Side-chain substitutions in a minibinder against a Serratia ATP-grasp domain-containing protein

A surface that mixes charged groups with aromatic and aliphatic side chains poses two problems for a binder: it must shield the nonpolar parts from water, and it must offer partners to the polar groups it covers. This site on an ATP-grasp domain-containing protein from Serratia presented such a mixture to a 63-residue helical minibinder. All structures, and every gain, loss or lack of change described here, were computed rather than measured.

Target sequence: MNEKLGIPLKVWNGIEFGSYIEIAQEVQSKSDDTKRWIALYALQKMTEEMKNSVHSYDFIKKSKDFMYCVVDFEIPIRIIEFNDGFDVGDAVNLKYFTADTEDELVSIFKKEGINPELFVPPWRCDYPT

Starting binder sequence: ENIFQIIKREMGFTKRSMINYARYQAALFFPVHGIKLSKAETRRAVRRAGEIAEYYLPGNPDD

In silico complex, binder last:
């Protein structure tokens, strides 16, 4: 466990070693017709080319000067079920928060009711990539 | 034994997680190397990476 952040140490070490740039969890959706994820992006691990690429979402571009970004979003199940490909760009009700320090991340987790123990690598929660 | 089976075994992935891992690596590959694709082209490449991993992995998604 990363004691300050409350994130499992093995999961956090993957960020530090560059195995992935974000970690995520699927959480209970606000409605029956969407799925919902919360993700933490380590923006400091991204190059300027990555932040500005075709893969980069609006919230990444708007957050690029910060160390971290936390995003909370939903994707309609009808989009997921048709499986012609979907990603965070298909999100509805997206909100995001920026942080420069781990203390600020902890404050976001507390304010938004995010359980950091549930973070996993993106492929372990079907995170839309 | 192919490379997908080796990685799946060594990292303790289910078939589902291995397919999603392949998609993730493809999605990361293009921006890391500065390859200029449209968003649609990138989505197709990511989807194709998942299809290749699925083709080479026997068994159920949760195994």

In the starting model, binder residues F13, N20 and Y21 gathered around target W123, and N20 hydrogen-bonded to target D126. Binder Y24 lay against target Y20, E22, P122, W123 and T129, with hydrogen bonds to E22 and the I21 backbone. Binder V32 touched target M50. From helix 3, R43 formed salt bridges with target D87 and D90, and R47 with target D84. Each trial was made from, and compared with, the best design so far, called the reference.

Trial 1 combined S17Q and F30I in helix 2. S17 had only grazed target W123 and R124, and F30 had no lasting contact. The variant was a better predicted binder and became the reference. Q17 rested against target R124, I30 remained free, and target T129 now met binder V46 instead of Y24. The longer reach of glutamine may have helped, but the two substitutions were not separated.

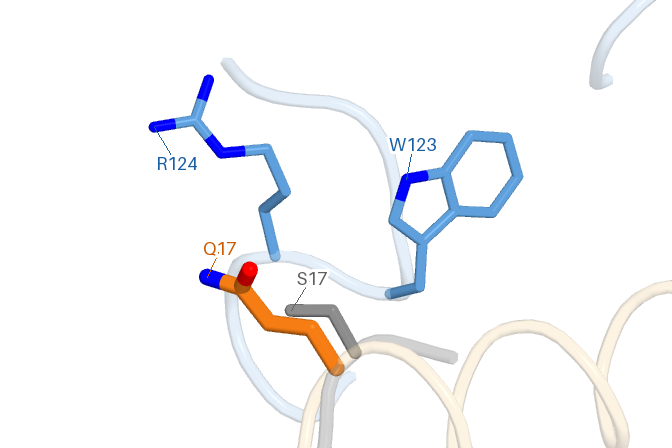
S17Q beside target W123 and R124, with the old side chain in gray, the new one in orange and target residues in blue. These views use one predicted model apiece and draw its polar contacts as dashes; the discussion ignores those that don't recur across predictions.

Trial 2 made V46A, shortening the helix 3 residue that touched target T129. The result was a far poorer predicted binder. Alanine kept no steady contact, although binder L28 gained one with target M50 and binder R43 with target F86. The branched valine probably filled space that a methyl group could not.

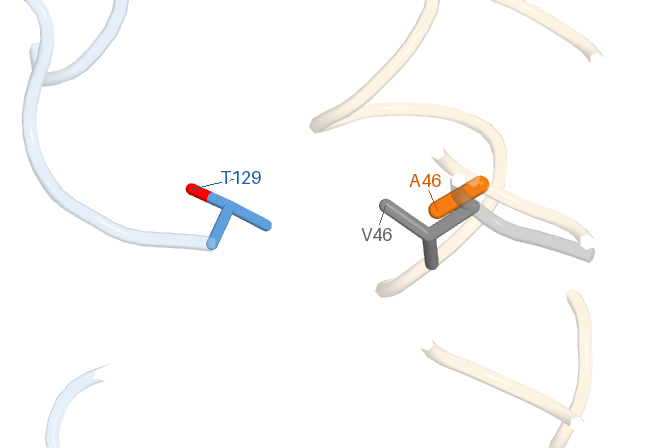
V46A with target T129.

In trial 3, Q17W was paired with R47H. Q17 had lain against target R124, and R47 against target D84 and G85. This variant was a much poorer predicted binder. W17 touched target W123 and R124, H47 scarcely reached its former partners, and target T129 passed from binder V46 back to Y24. Losing a long cation beside an aspartate could explain the result, as could added bulk at position 17.

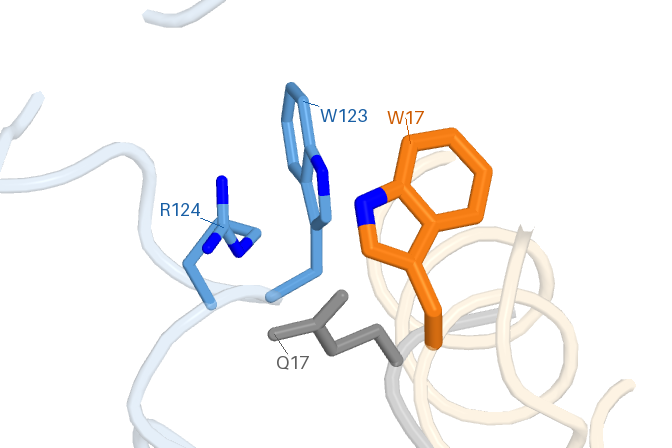
Q17W with target W123 and R124.

Trial 4 replaced two arginines through R23Q and R43N. R23 had brushed target T129, while R43 had paired with target D87 and D90. A far poorer predicted binder resulted. Q23 remained marginal, N43 only skimmed target G85 and D87, and binder V46 left target T129. The lost salt bridges were the likeliest cause, though R43N was not tested alone.

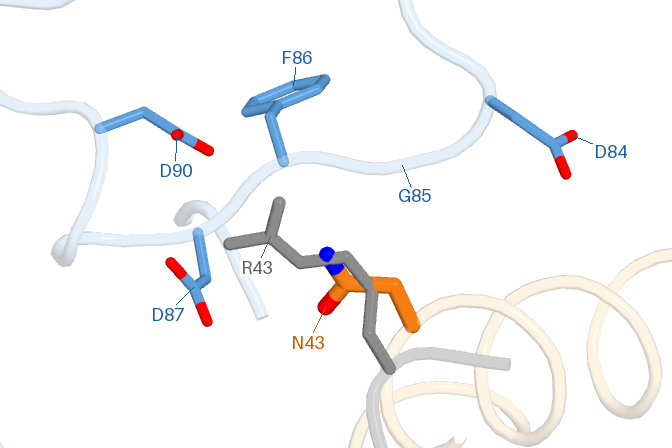
R43N with target D84, G85, F86, D87 and D90.

Trial 5 introduced Q17M where glutamine leaned on target R124. The variant was a comparable predicted binder, and the reference was retained. Methionine made the same contact, suggesting that the glutamine amide was dispensable.

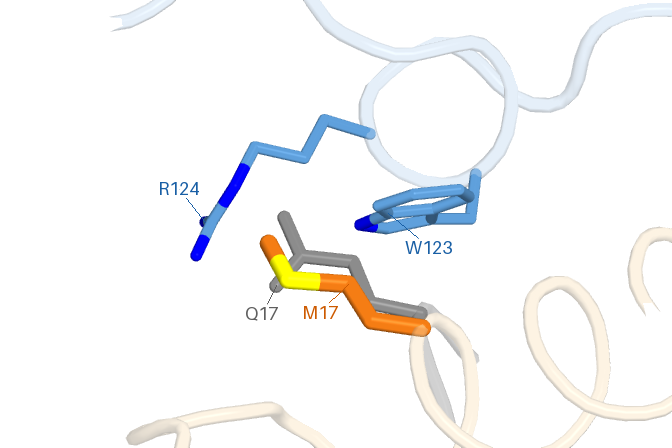
Q17M with target W123 and R124.

Trial 6 joined Q17M, at the contact with target R124, to K39S, at a helix 3 lysine with no steady target partner. The pair gave a much poorer predicted binder, which could not be placed reliably on the target. Since Q17M alone had been neutral, K39S or the combination appeared responsible. The contacts did not explain why.

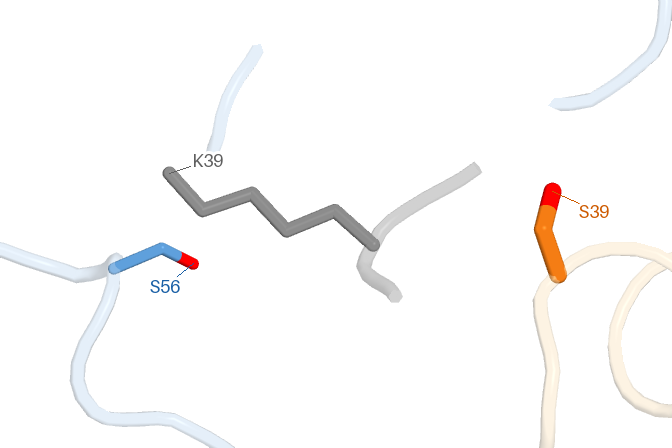
K39S near target S56, with the variant overlaid on the reference pose.

Trial 7 tested N20M in helix 2. The asparagine had rested on target W123 and hydrogen-bonded to both its backbone and target D126. Methionine made the design a far poorer predicted binder. It touched both residues but formed neither hydrogen bond, and binder V46 lost target T129. Nonpolar contact apparently could not replace the bonds of the amide.

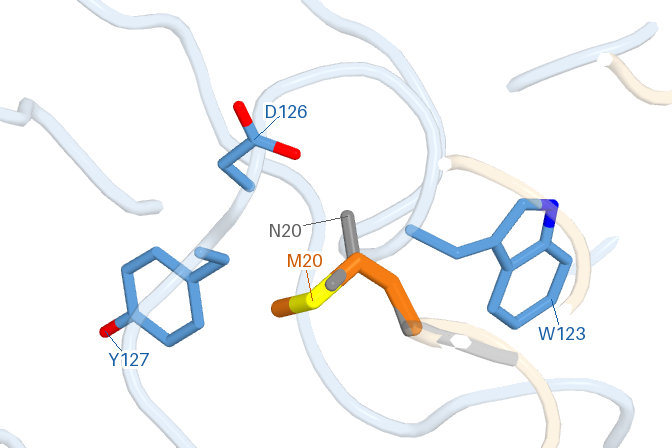
N20M with target W123, D126 and Y127.

In trial 8, N20K replaced the same link to target W123 and D126. This too was a much poorer predicted binder. Lysine touched W123 but formed no salt bridge with D126, and binder V46 again left target T129. A complementary charge was seemingly of little use without suitable geometry.

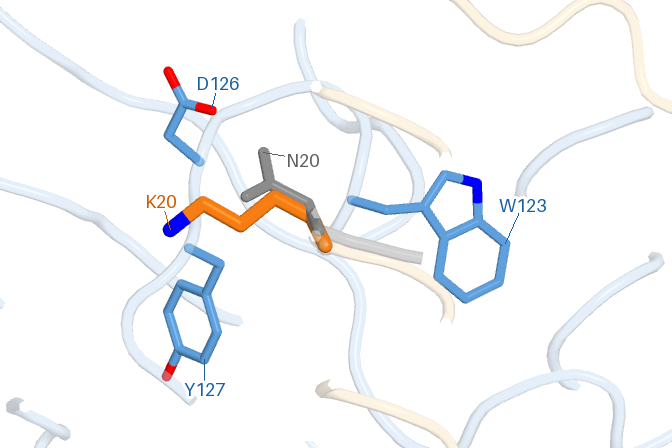
N20K with target W123, D126 and Y127.

Trial 9, N20E, exchanged the amide bonded to target W123 and D126 for a carboxylate. The variant was a far poorer predicted binder, with no dependable binding orientation. Glutamate cannot ordinarily donate a side-chain hydrogen bond and may also have been repelled by D126.

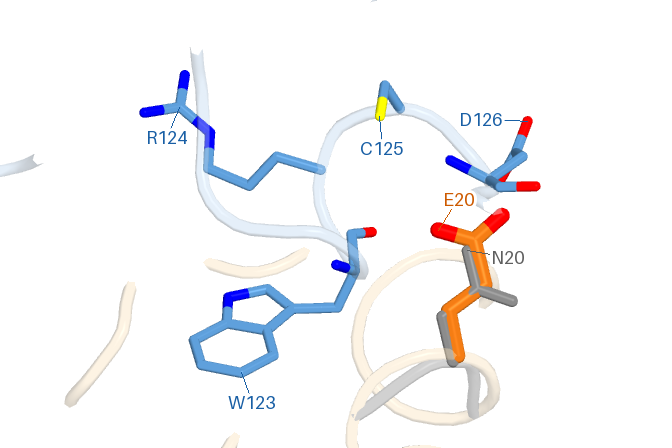
N20E with target W123, R124, C125 and D126, with the variant overlaid on the reference pose.

Trial 10 combined Q17M and N20M, altering the contact with target R124 and the hydrogen bonds to target W123 and D126. It yielded a much poorer predicted binder. Together the methionines touched all three residues, but the hydrogen bonds were gone, as was the contact of binder V46 with target T129. The single substitutions pointed to N20M as the cause.

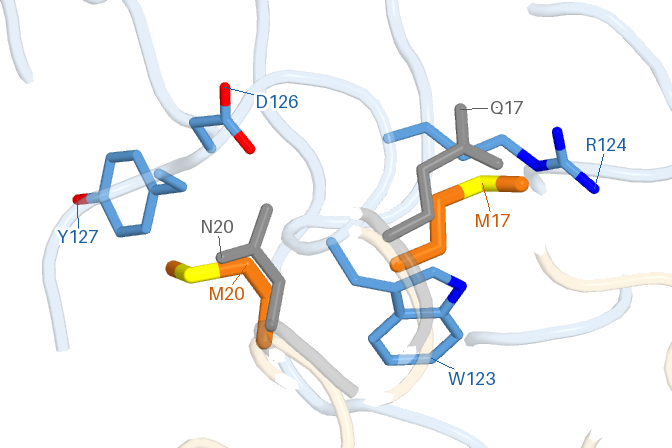
N20M and Q17M with target W123, R124, D126 and Y127.

Trial 11 made F13L in the loop before helix 2, where phenylalanine lay against target W123. The variant was a better predicted binder and was carried forward. L13 touched both target W123 and R124. Binder M11 gained contact with W123 and a hydrogen bond from its own backbone to R124, while binder K36 paired with target E49. The smaller leucine may have let the neighboring chain settle closer to the target.

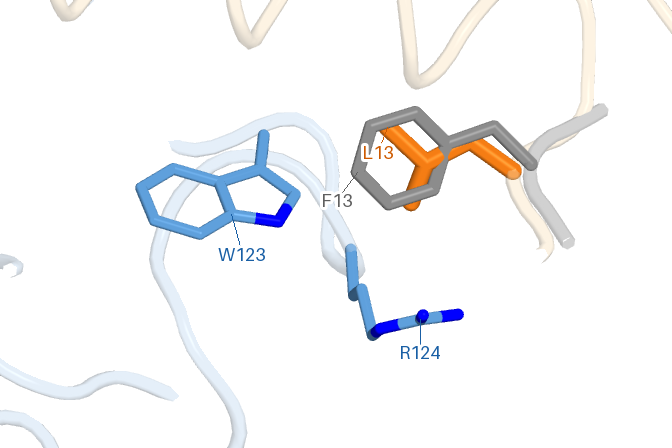
F13L with target W123 and R124.

In trial 12, G34Q added a side chain to a loop glycine that hardly met target E49. As a predicted binder the variant was about equal to the reference, and it was not kept. Q34 touched and hydrogen-bonded to E49, and binder T42 bonded to target H55. However, binder K36 lost its salt bridge to E49 and binder P31 lost contact with target M50, so gains and losses may have cancelled.

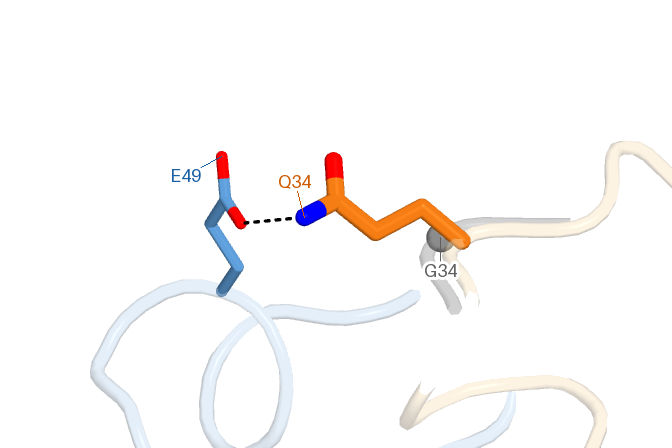
G34Q with target E49.

Trial 13 brought together Q17W and N20T, replacing the neighbor of target R124 and the hydrogen-bonding partner of target W123 and D126. The outcome was a far poorer predicted binder whose position on the target was uncertain. Threonine may have been too short to reproduce the bonds of asparagine, but tryptophan could also have contributed.

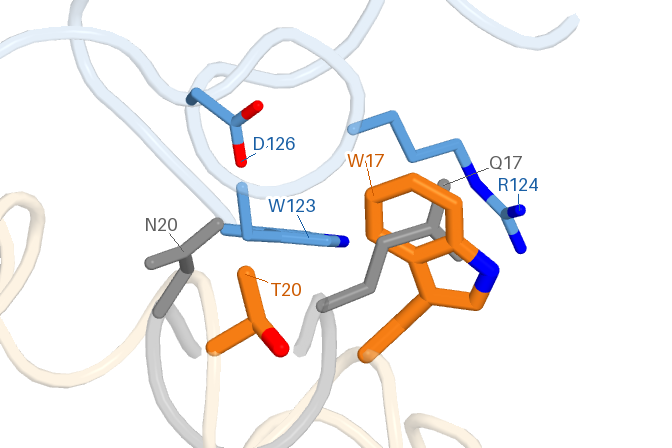
N20T and Q17W with target W123, R124 and D126, with the variant overlaid on the reference pose.

Trial 14 introduced Q17E at the contact with target R124. It gave a similar predicted binder, leaving the reference in place. E17 kept the contact and added a salt bridge, and the backbone of binder G12 bonded to R124, but binder L13 lost target W123. That loss, or the cost of desolvating the charges, may have offset the new ion pair.

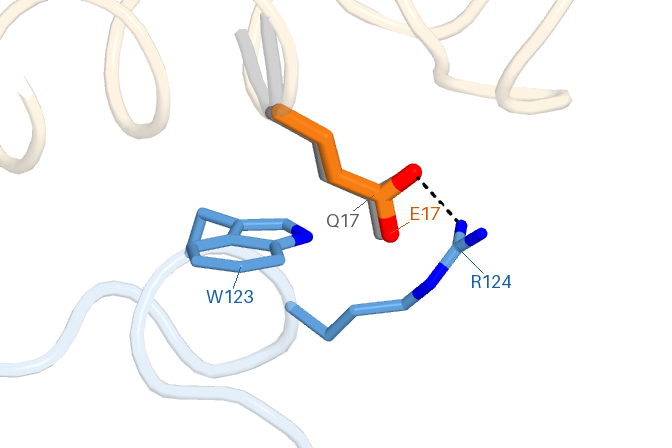
Q17E with target W123 and R124.

Trial 15 made R47K where arginine lay against target D84 and G85. The variant was neither a better nor a poorer predicted binder and was not adopted. Lysine touched D84 and formed a salt bridge with it, suggesting that either long cation suited this position.

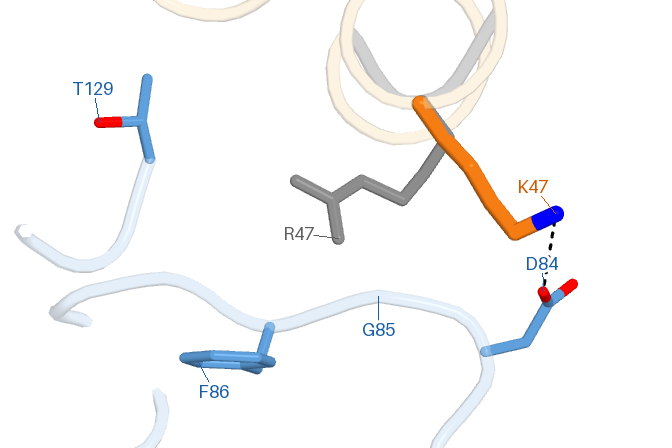
R47K with target D84, G85, F86 and T129.

Trial 16 tested P31W late in helix 2, where proline touched target M50. This produced a better predicted binder, which became the reference. W31 lay among target I21, M46, M50, H55, S56, Y57 and I60 and hydrogen-bonded to the M50 backbone. Target H55 also gained contact with binder I30 and a hydrogen bond with the backbone of binder I35. Binder Y24 regained target T129, while binder K36 lost its salt bridge to target E49. The indole probably filled a largely nonpolar pocket while satisfying its own NH group, and removing proline may also have eased the helix.

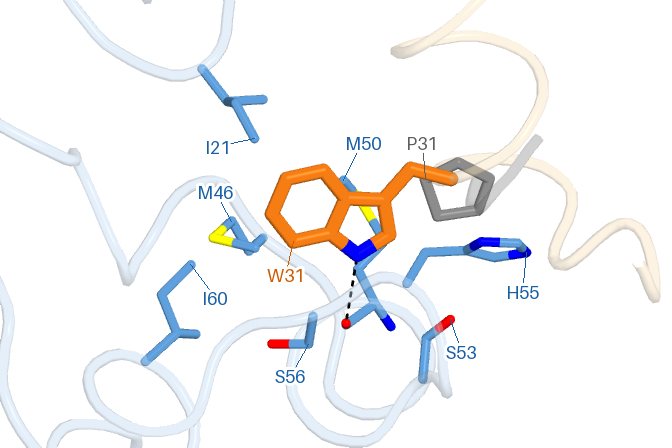
P31W with target I21, M46, M50, S53, H55, S56 and I60.

Trial 17 introduced two acids, L13D and R16E. L13 had rested on target W123 and R124, and R16 had formed a salt bridge with target D126. The variant was a much poorer predicted binder. D13 hydrogen-bonded to W123 and paired with R124, but E16 put a negative charge beside D126. Binder N20 lost its bond to the W123 backbone, and binder Y24 and V46 lost target T129, although binder R43 gained target G85. Charge repulsion and reduced nonpolar contact were both plausible causes.

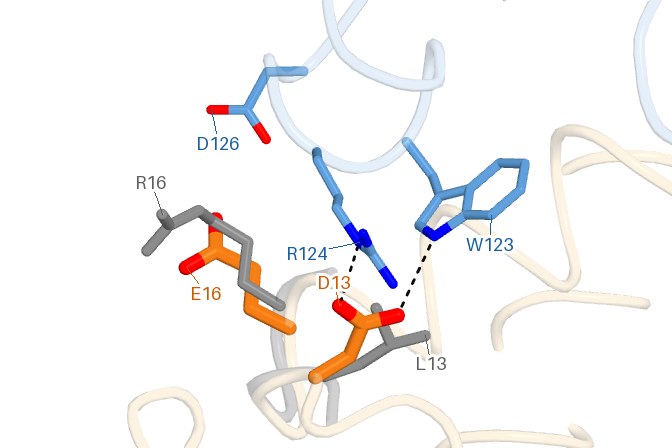
L13D and R16E with target W123, R124 and D126.

In trial 18, R16W and Y21W replaced the arginine paired with target D126 and the tyrosine lying on target W123. The result was a comparable predicted binder, and the reference stood. W16 hydrogen-bonded to D126 and W21 still met W123, though binder N20 lost its bond to the W123 backbone. Keeping a donor for D126 may have made up for the missing salt bridge.

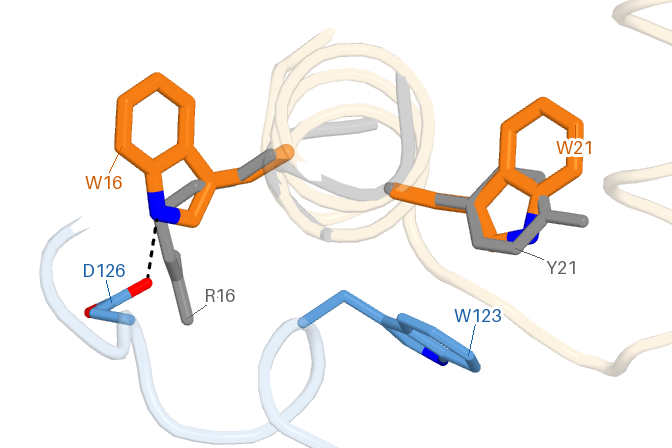
R16W and Y21W with target W123 and D126.

Trial 19 made I30V, trimming a residue that touched target H55. The design was essentially unchanged as a predicted binder, and isoleucine was retained. Valine still reached H55, so the extra carbon appeared to add little.

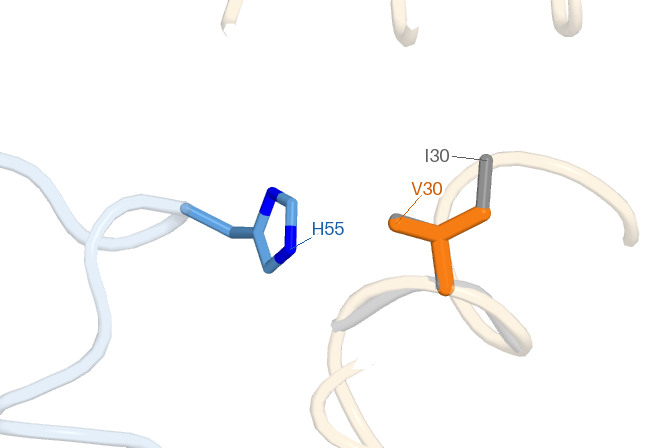
I30V with target H55.

The best design overall was that of trial 16, carrying F13L, S17Q, F30I and P31W. It was a far better predicted binder than the start, and its interface was modelled with confidence.

Final binder sequence: ENIFQIIKREMGLTKRQMINYARYQAALFIWVHGIKLSKAETRRAVRRAGEIAEYYLPGNPDD

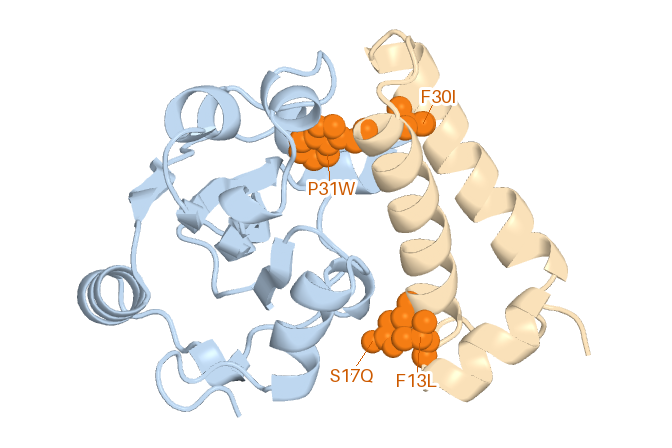
The whole final complex, with the target in pale blue, the binder in pale orange and side chains that differ from the start as orange spheres.

The predictions favored a binder that engaged three regions. Around target W123, R124 and D126, they favored asparagine at binder position 20, leucine over phenylalanine at 13 and, less certainly, a hydrogen-bond donor at 16. Position 17 accepted glutamine, methionine or glutamate. Binder Y24 made extensive contacts nearby but was never varied. In the pocket around target M50 and H55, they favored tryptophan at binder position 31, with either isoleucine or valine at 30. Along target D84, D87 and D90, they favored keeping binder R43 and an arginine or lysine at 47, with V46 against target T129. They argued against methionine, lysine or glutamate at 20 and alanine at 46. On the evidence of paired substitutions only, they also argued against acids at 13 and 16, tryptophan at 17, serine at 39, and loss of the positive charges at 43 and 47.